Antibody replacements against a lactococcin 972 family bacteriocin

The binder covers a patch of short strands and adjoining loops, where glycines expose the backbone among charged, polar and aromatic side chains. This surface belongs to a lactococcin 972 family bacteriocin from the Terrabacteria group, possibly one domain of it. Every structure and outcome here comes from computation, and none from experiment.

Target sequence: MGLSLVAVCIPTSANAEEVGGWSENEGNYLNPNVVLPRATVKHTGKRETKNISGTTNSRAHGWTTWQGVRHYTTAQMERYYTGKVVTTSGRKYGTSGTEAISPWFKPAYGEDTAAARTYYGR

Starting antibody Fv: VH: QVQLQQSGTELKKPGASVKISCKATGYTDTNYNIEWIKQRPGHGLEWIGEIQVRNGNTNYNENFKGKATFTANTSSNTVYMQLSSLTSEDSAVYYCARFSDEEDGLYWGQGTLVTVSA VL: DIVMTQSQKFMSTSVGDRVSVTCKASQNVLNSVAWYQEKPGQSPKTLIYSASSRASGVPDRFTGSASGTDFTLTITNVQSEDLAEYFCQQNLIAPLTFGGGTKLEIK

The two are predicted to dock like this:
Amino acid sequence: MGLSLVAVCIPTSANAEEVGGWSENEGNYLNPNVVLPRATVKHTGKRETKNISGTTNSRAHGWTTWQGVRHYTTAQMERYYTGKVVTTSGRKYGTSGTEAISPWFKPAYGEDTAAARTYYGR
Amino acid sequence: QVQLQQSGTELKKPGASVKISCKATGYTDTNYNIEWIKQRPGHGLEWIGEIQVRNGNTNYNENFKGKATFTANTSSNTVYMQLSSLTSEDSAVYYCARFSDEEDGLYWGQGTLVTVSA
Amino acid sequence: DIVMTQSQKFMSTSVGDRVSVTCKASQNVLNSVAWYQEKPGQSPKTLIYSASSRASGVPDRFTGSASGTDFTLTITNVQSEDLAEYFCQQNLIAPLTFGGGTKLEIK
């Protein structure tokens, strides 16, 4: 009904604590100062490619296993250097395993490709 | 807008089994998880477990292992829960639900009433 | 298993009042707590996620707060349509667990 003024401009989920991720250049990593619960998390990310109508399309694909801990995986293509998100899976939540697949990204003529990145958290 | 449509009311005898369906509509991605939740009158809500629709992987609450079995038909975007060896303790409303991609809370199906009586 | 305790099973209030529904977790849940509203004849609906974030379309008179393992849903300016049962849920550690519920009656 009435417009609610929320101090948060546009958040991802407030409890979404990104714990780590994967990129082609870094491989798997944990964010600085992250304290993990007892359960060990396992994360895998990769870039996938496919020719679609003569153009190499790319997507990000990620998997996380964090048994008994509800968590998410996100897969997305991001502009190299700027980090602007061009395709994203959104957050895919689960309590044992999660899998995220971004939409295919097709660079326009002369456009640089984008980086494949995956993220996970709670 | 995502909707979860469950199959209708079931009346069963003790010792029988029942299979409840949960179909997602308004949603083209099959890469999500479905939660199953039991609500008995006066006994609150119990999480039964979770199934990944895309690959069929499951995580059961220990209290429901051997009672509940989840399966998925990815092509129809439908998951199923089967309850075996029914007793009066299985009389409840059963919900399927999924967590929102943006809001860390559940979107619930309409519920399926299962009544077990002699 | 993490136990979520709603010690108040029933609460009675009047239109225009402020009411608080409480929920205690048996251990740290990192604010991974949701509040659900179940109106008569309807499926549960998310009001609050992540302890204090309001779900889309939920009036700002519903607020969530946390102090350690104590979680509170506060309803200000209570309306007649707030007649419902309210459940907390922790969603950090499987099995995911719910509070026992608090039924709010509007006089």

Binder residues are labelled VH or VL, and all others belong to the target. Numbering is sequential along each chain. Each round makes one replacement in the best design so far and is compared with that design.

1. VL L96, in CDR-L3, rests against target T95. What does VL L96->R do? Prediction: the variant binds far worse, and no reliable pose emerges. A long, charged side chain probably suits this nonpolar contact poorly, especially with target R70 nearby.

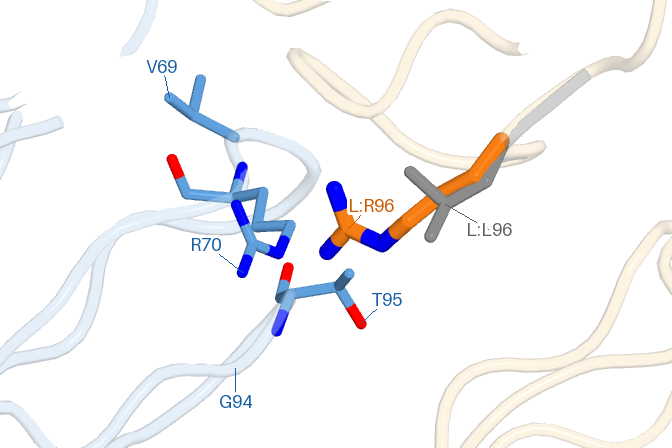
VL L96->R, overlaid on the earlier pose, with V69, R70, G94 and T95; in all close-ups the old side chain is gray, the new one orange and the target blue. Only one of the repeated predictions is pictured each time, with dashes for its possible hydrogen bonds; the text follows the consensus of the predictions, so the two can differ.

2. VH Q52, in CDR-H2, lies against target G97 and hydrogen-bonds to its backbone. How does VH Q52->R fare? Prediction: the modelled interaction gets much weaker. The binder has no dependable placement, perhaps because arginine is too long for a site so close to the target's backbone.

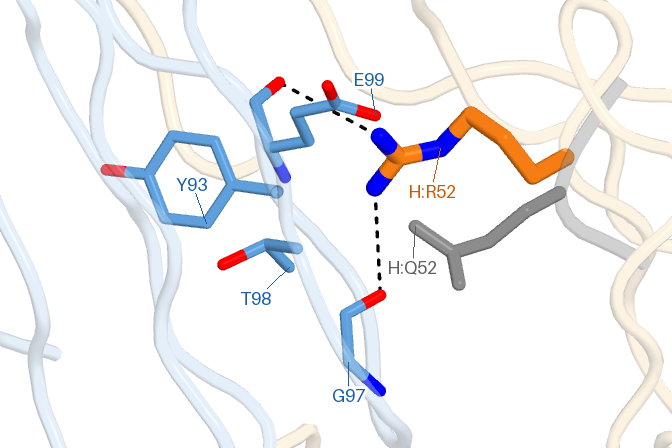
VH Q52->R with target Y93, G97, T98 and E99.

3. With VH Q52 still meeting G97, what follows from VH Q52->I? Prediction: this greatly destabilizes the complex, again leaving the pose uncertain. Isoleucine is branched and cannot hydrogen-bond through its side chain. Taken with round 2, this suggests that glutamine's shape and neutral polarity suit the site.

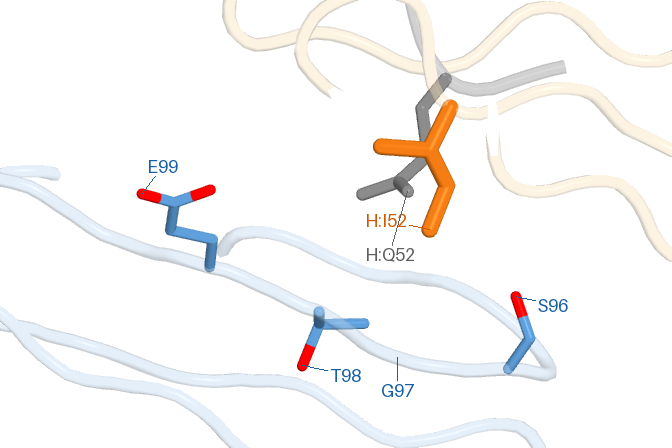
VH Q52->I with target S96, G97, T98 and E99.

4. VH D29, in CDR-H1, forms a salt bridge with target K92. What is the effect of VH D29->K? Prediction: binding is far worse, with no trustworthy pose. The likely cause is that an attraction between opposite charges becomes a repulsion between lysines.

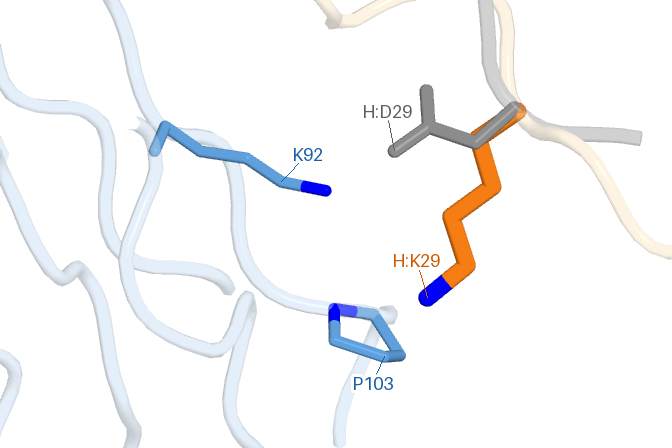
VH D29->K with target K92 and P103.

5. VL N91, in CDR-L3, sits against target R70. What happens with VL N91->E? Prediction: the modelled interaction gets much stronger, and the replacement is carried forward. Glutamate forms a salt bridge with R70, a plausible source of the gain, although neighboring contacts also rearrange. VH D104 loses its own bridge to R70, and VH Q52 its hydrogen bond to G97. VH D101 switches its salt bridge from K92 to R91 and gains a hydrogen bond to Y93.

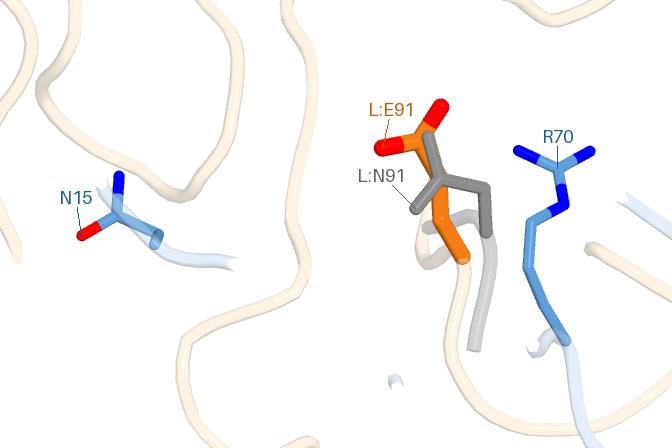
VL N91->E with target N15 and R70.

6. VH E50, in CDR-H2, lies against target G94 and T95, hydrogen-bonding to both the backbone and side chain of T95. What does VH E50->Q change? Prediction: the complex is strongly destabilized, and the binder cannot be placed with confidence. Glutamine is similar in size, but trades an accepting oxygen for a donating nitrogen and loses the charge. The bonds to T95 probably depend on the carboxylate.

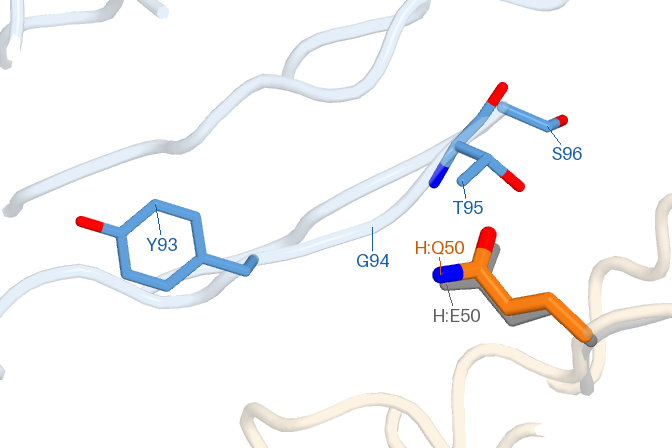
VH E50->Q, overlaid on the earlier pose, with target Y93, G94, T95 and S96.

7. VL L96 still rests against T95. How does VL L96->W compare? Prediction: it binds much worse. Tryptophan reaches both T95 and R70, and VH Q52 regains its bond to G97, but VH F99 loses R70 and VH D101 loses Y93. Extra bulk seems to disturb the neighbors, which could also apply to arginine in round 1.

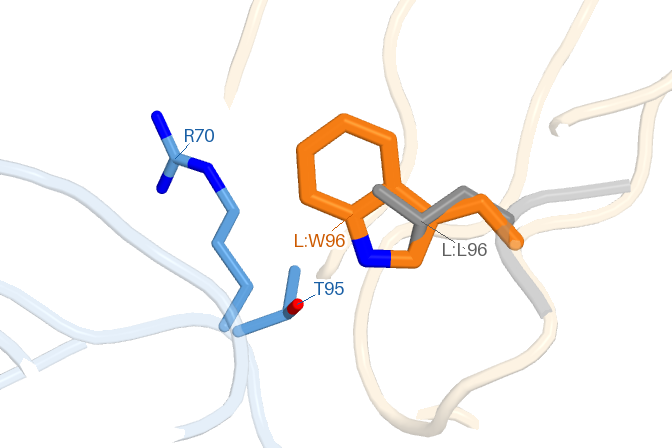
VL L96->W with target R70 and T95.

8. VH N31, in CDR-H1, hydrogen-bonds to the backbone of target E99. What comes of VH N31->K? Prediction: the modelled interaction weakens greatly. Lysine lies along E99 and I101 without keeping that bond or forming a salt bridge. Its length, or its positive charge near target K92, may be the problem.

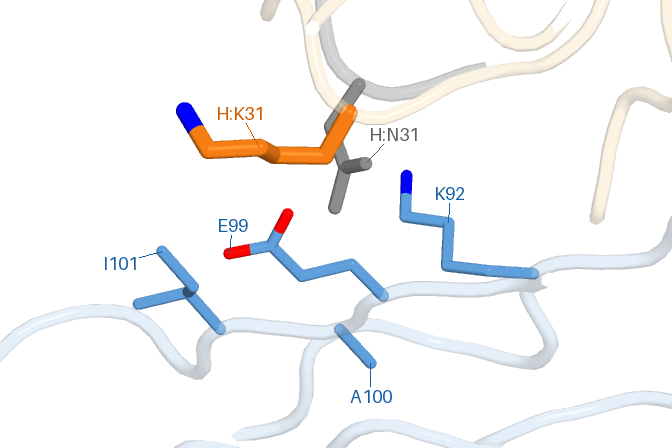
VH N31->K with target K92, E99, A100 and I101.

9. VH N33, in CDR-H1, hydrogen-bonds to the backbone of target G97 in the best design so far. What does VH N33->R do? Prediction: the variant binds far worse and has no well-defined pose. Asparagine can reach a backbone across a narrow gap, where arginine probably finds too little room.

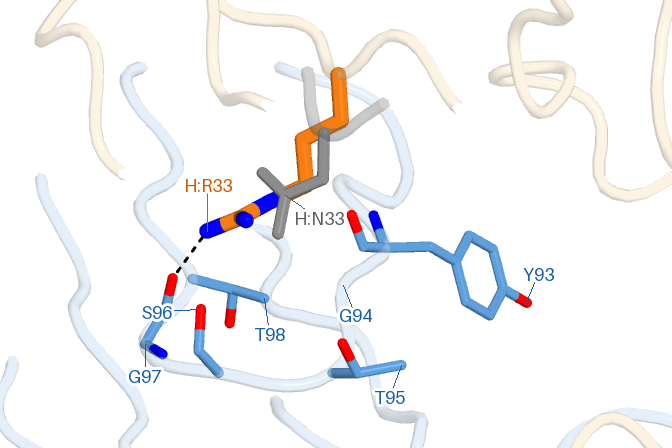
VH N33->R with target Y93, G94, T95, S96, G97 and T98.

10. VH L106, in CDR-H3, only grazes target R70. What is the effect of VH L106->A? Prediction: it destabilizes the complex by a large margin. Alanine makes no lasting target contact, and the pose shifts. VH F99 leaves R70 and Y93, and VH D101 loses its bridge to R91. Leucine may therefore act mainly by supporting its own loop.

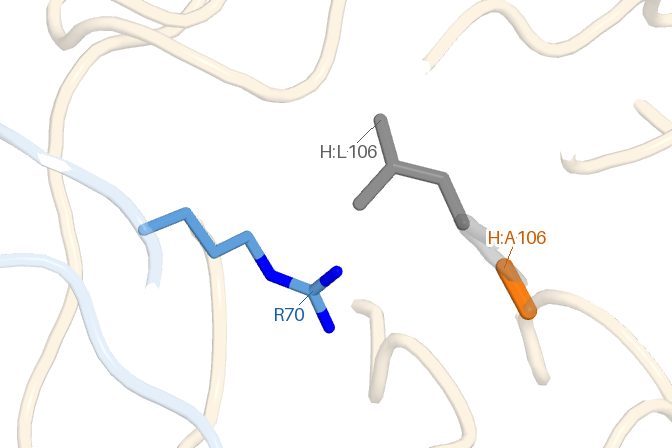
VH L106->A with target R70.

11. VL A94, in CDR-L3, nestles against target G68, and their backbones share a hydrogen bond. How does VL A94->G fare? Prediction: binding is worse. The hydrogen bond survives, but the close packing goes with the methyl group. That loss, perhaps with added loop flexibility, could explain the decline.

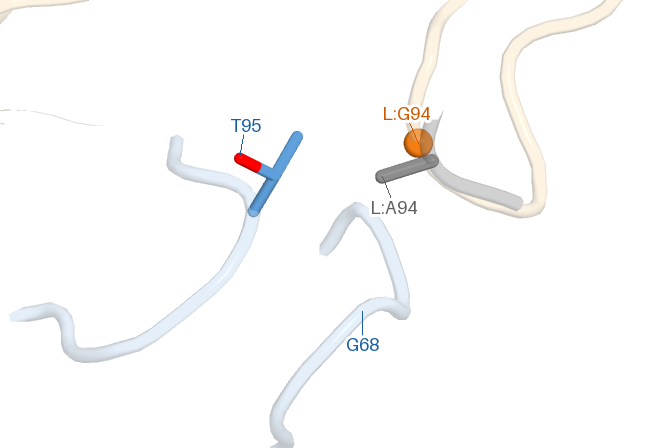
VL A94->G with target G68 and T95.

12. VH F99, in CDR-H3, presses against target R70 and Y93. What happens with VH F99->L? Prediction: the modelled interaction becomes much weaker. Leucine keeps only Y93, while VH D101 loses its hold on Y93 and its bridge to R91. A broad aromatic ring seems better able to span the arginine and tyrosine.

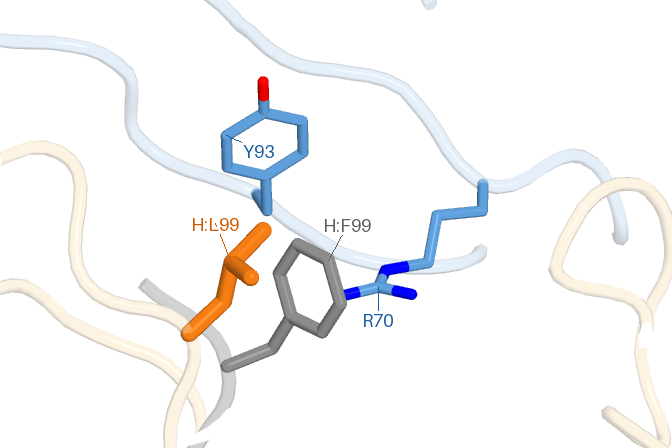
VH F99->L with target R70 and Y93.

13. VH L106 still makes only glancing contact with R70. What follows from VH L106->I? Prediction: binding is about the same, and leucine stays. Isoleucine also skims R70, with gains and losses nearby: VH F99, for example, trades R70 for R91. Alongside round 10, this suggests that nonpolar bulk matters more here than exact branching.

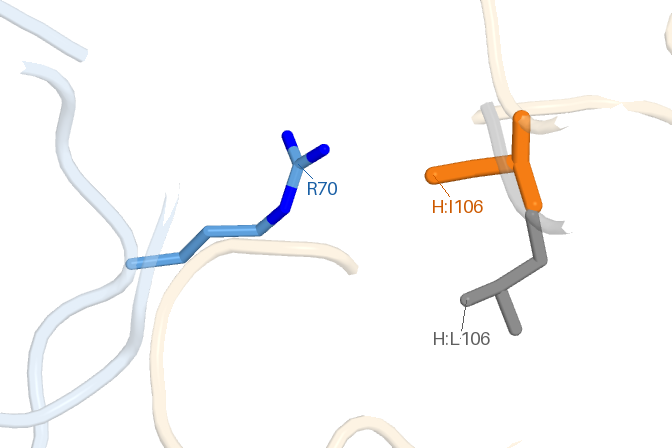
VH L106->I with target R70.

14. VH N31 retains its hydrogen bond to the E99 backbone. What does VH N31->S do? Prediction: the variant binds better, and the replacement is kept. Serine only brushes K92, E99 and I101. VH Q52 settles against G97 and VL I93 against V69, while the salt bridge from VL E91 to R70 disappears. These contacts do not clearly explain the gain, although a small side chain may fit more easily, consistent with lysine's result in round 8.

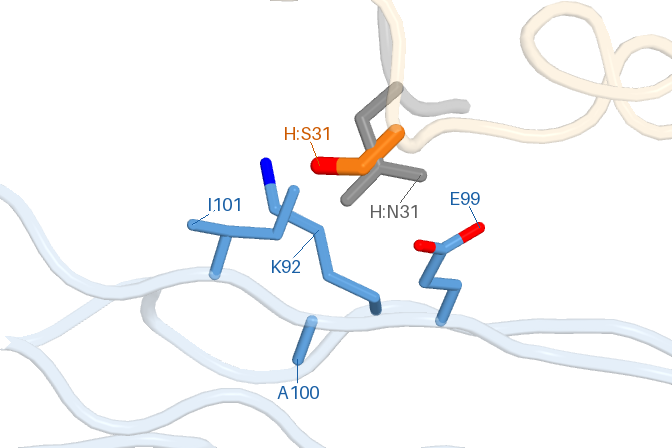
VH N31->S with target K92, E99, A100 and I101.

The best design overall carries VL N91->E and VH N31->S. It is predicted to bind far better than the start, with a confidently modelled interface.

Final sequence: VH: QVQLQQSGTELKKPGASVKISCKATGYTDTSYNIEWIKQRPGHGLEWIGEIQVRNGNTNYNENFKGKATFTANTSSNTVYMQLSSLTSEDSAVYYCARFSDEEDGLYWGQGTLVTVSA VL: DIVMTQSQKFMSTSVGDRVSVTCKASQNVLNSVAWYQEKPGQSPKTLIYSASSRASGVPDRFTGSASGTDFTLTITNVQSEDLAEYFCQQELIAPLTFGGGTKLEIK

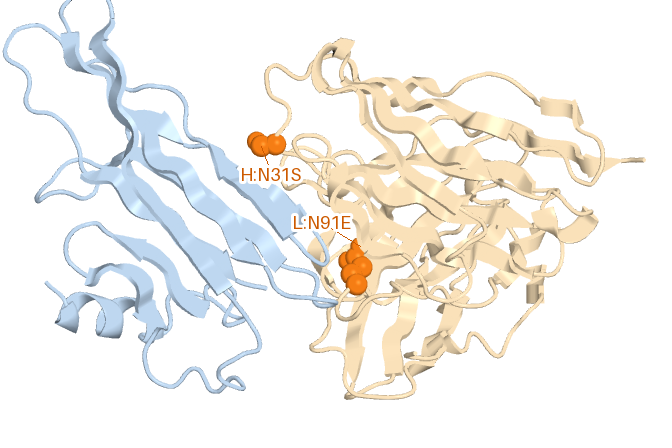
The whole final complex, with the target pale blue, the binder pale orange and the side chains that differ from the start as orange spheres.

What does this target want from a binder? Along G94 to G97, the predictions favor a close fit: a carboxylate at VH 50 and leucine at VL 96 for T95, with the neutral amides VH N33 and VH Q52 beside G97. Around G68 to R70, they favor backbone pairing with CDR-L3 and the methyl group of VL A94. An aromatic ring at VH 99 spans R70 and Y93, apparently supported by leucine or isoleucine at VH 106.

The target's basic residues favor acidic neighbors: VH D29 for K92, and VL E91 near R70, though the latter salt bridge is absent from the final model. VH D101 pairs with R91 and VH R54 with E99, but neither is tested by replacement. At VH 31, small, polar serine does best of the residues tried.

The predictions argue against adding long, positive side chains at the sites tested, neutralizing VH E50, enlarging VL L96, putting isoleucine at VH 52, or shrinking VH F99, VH L106 or VL A94.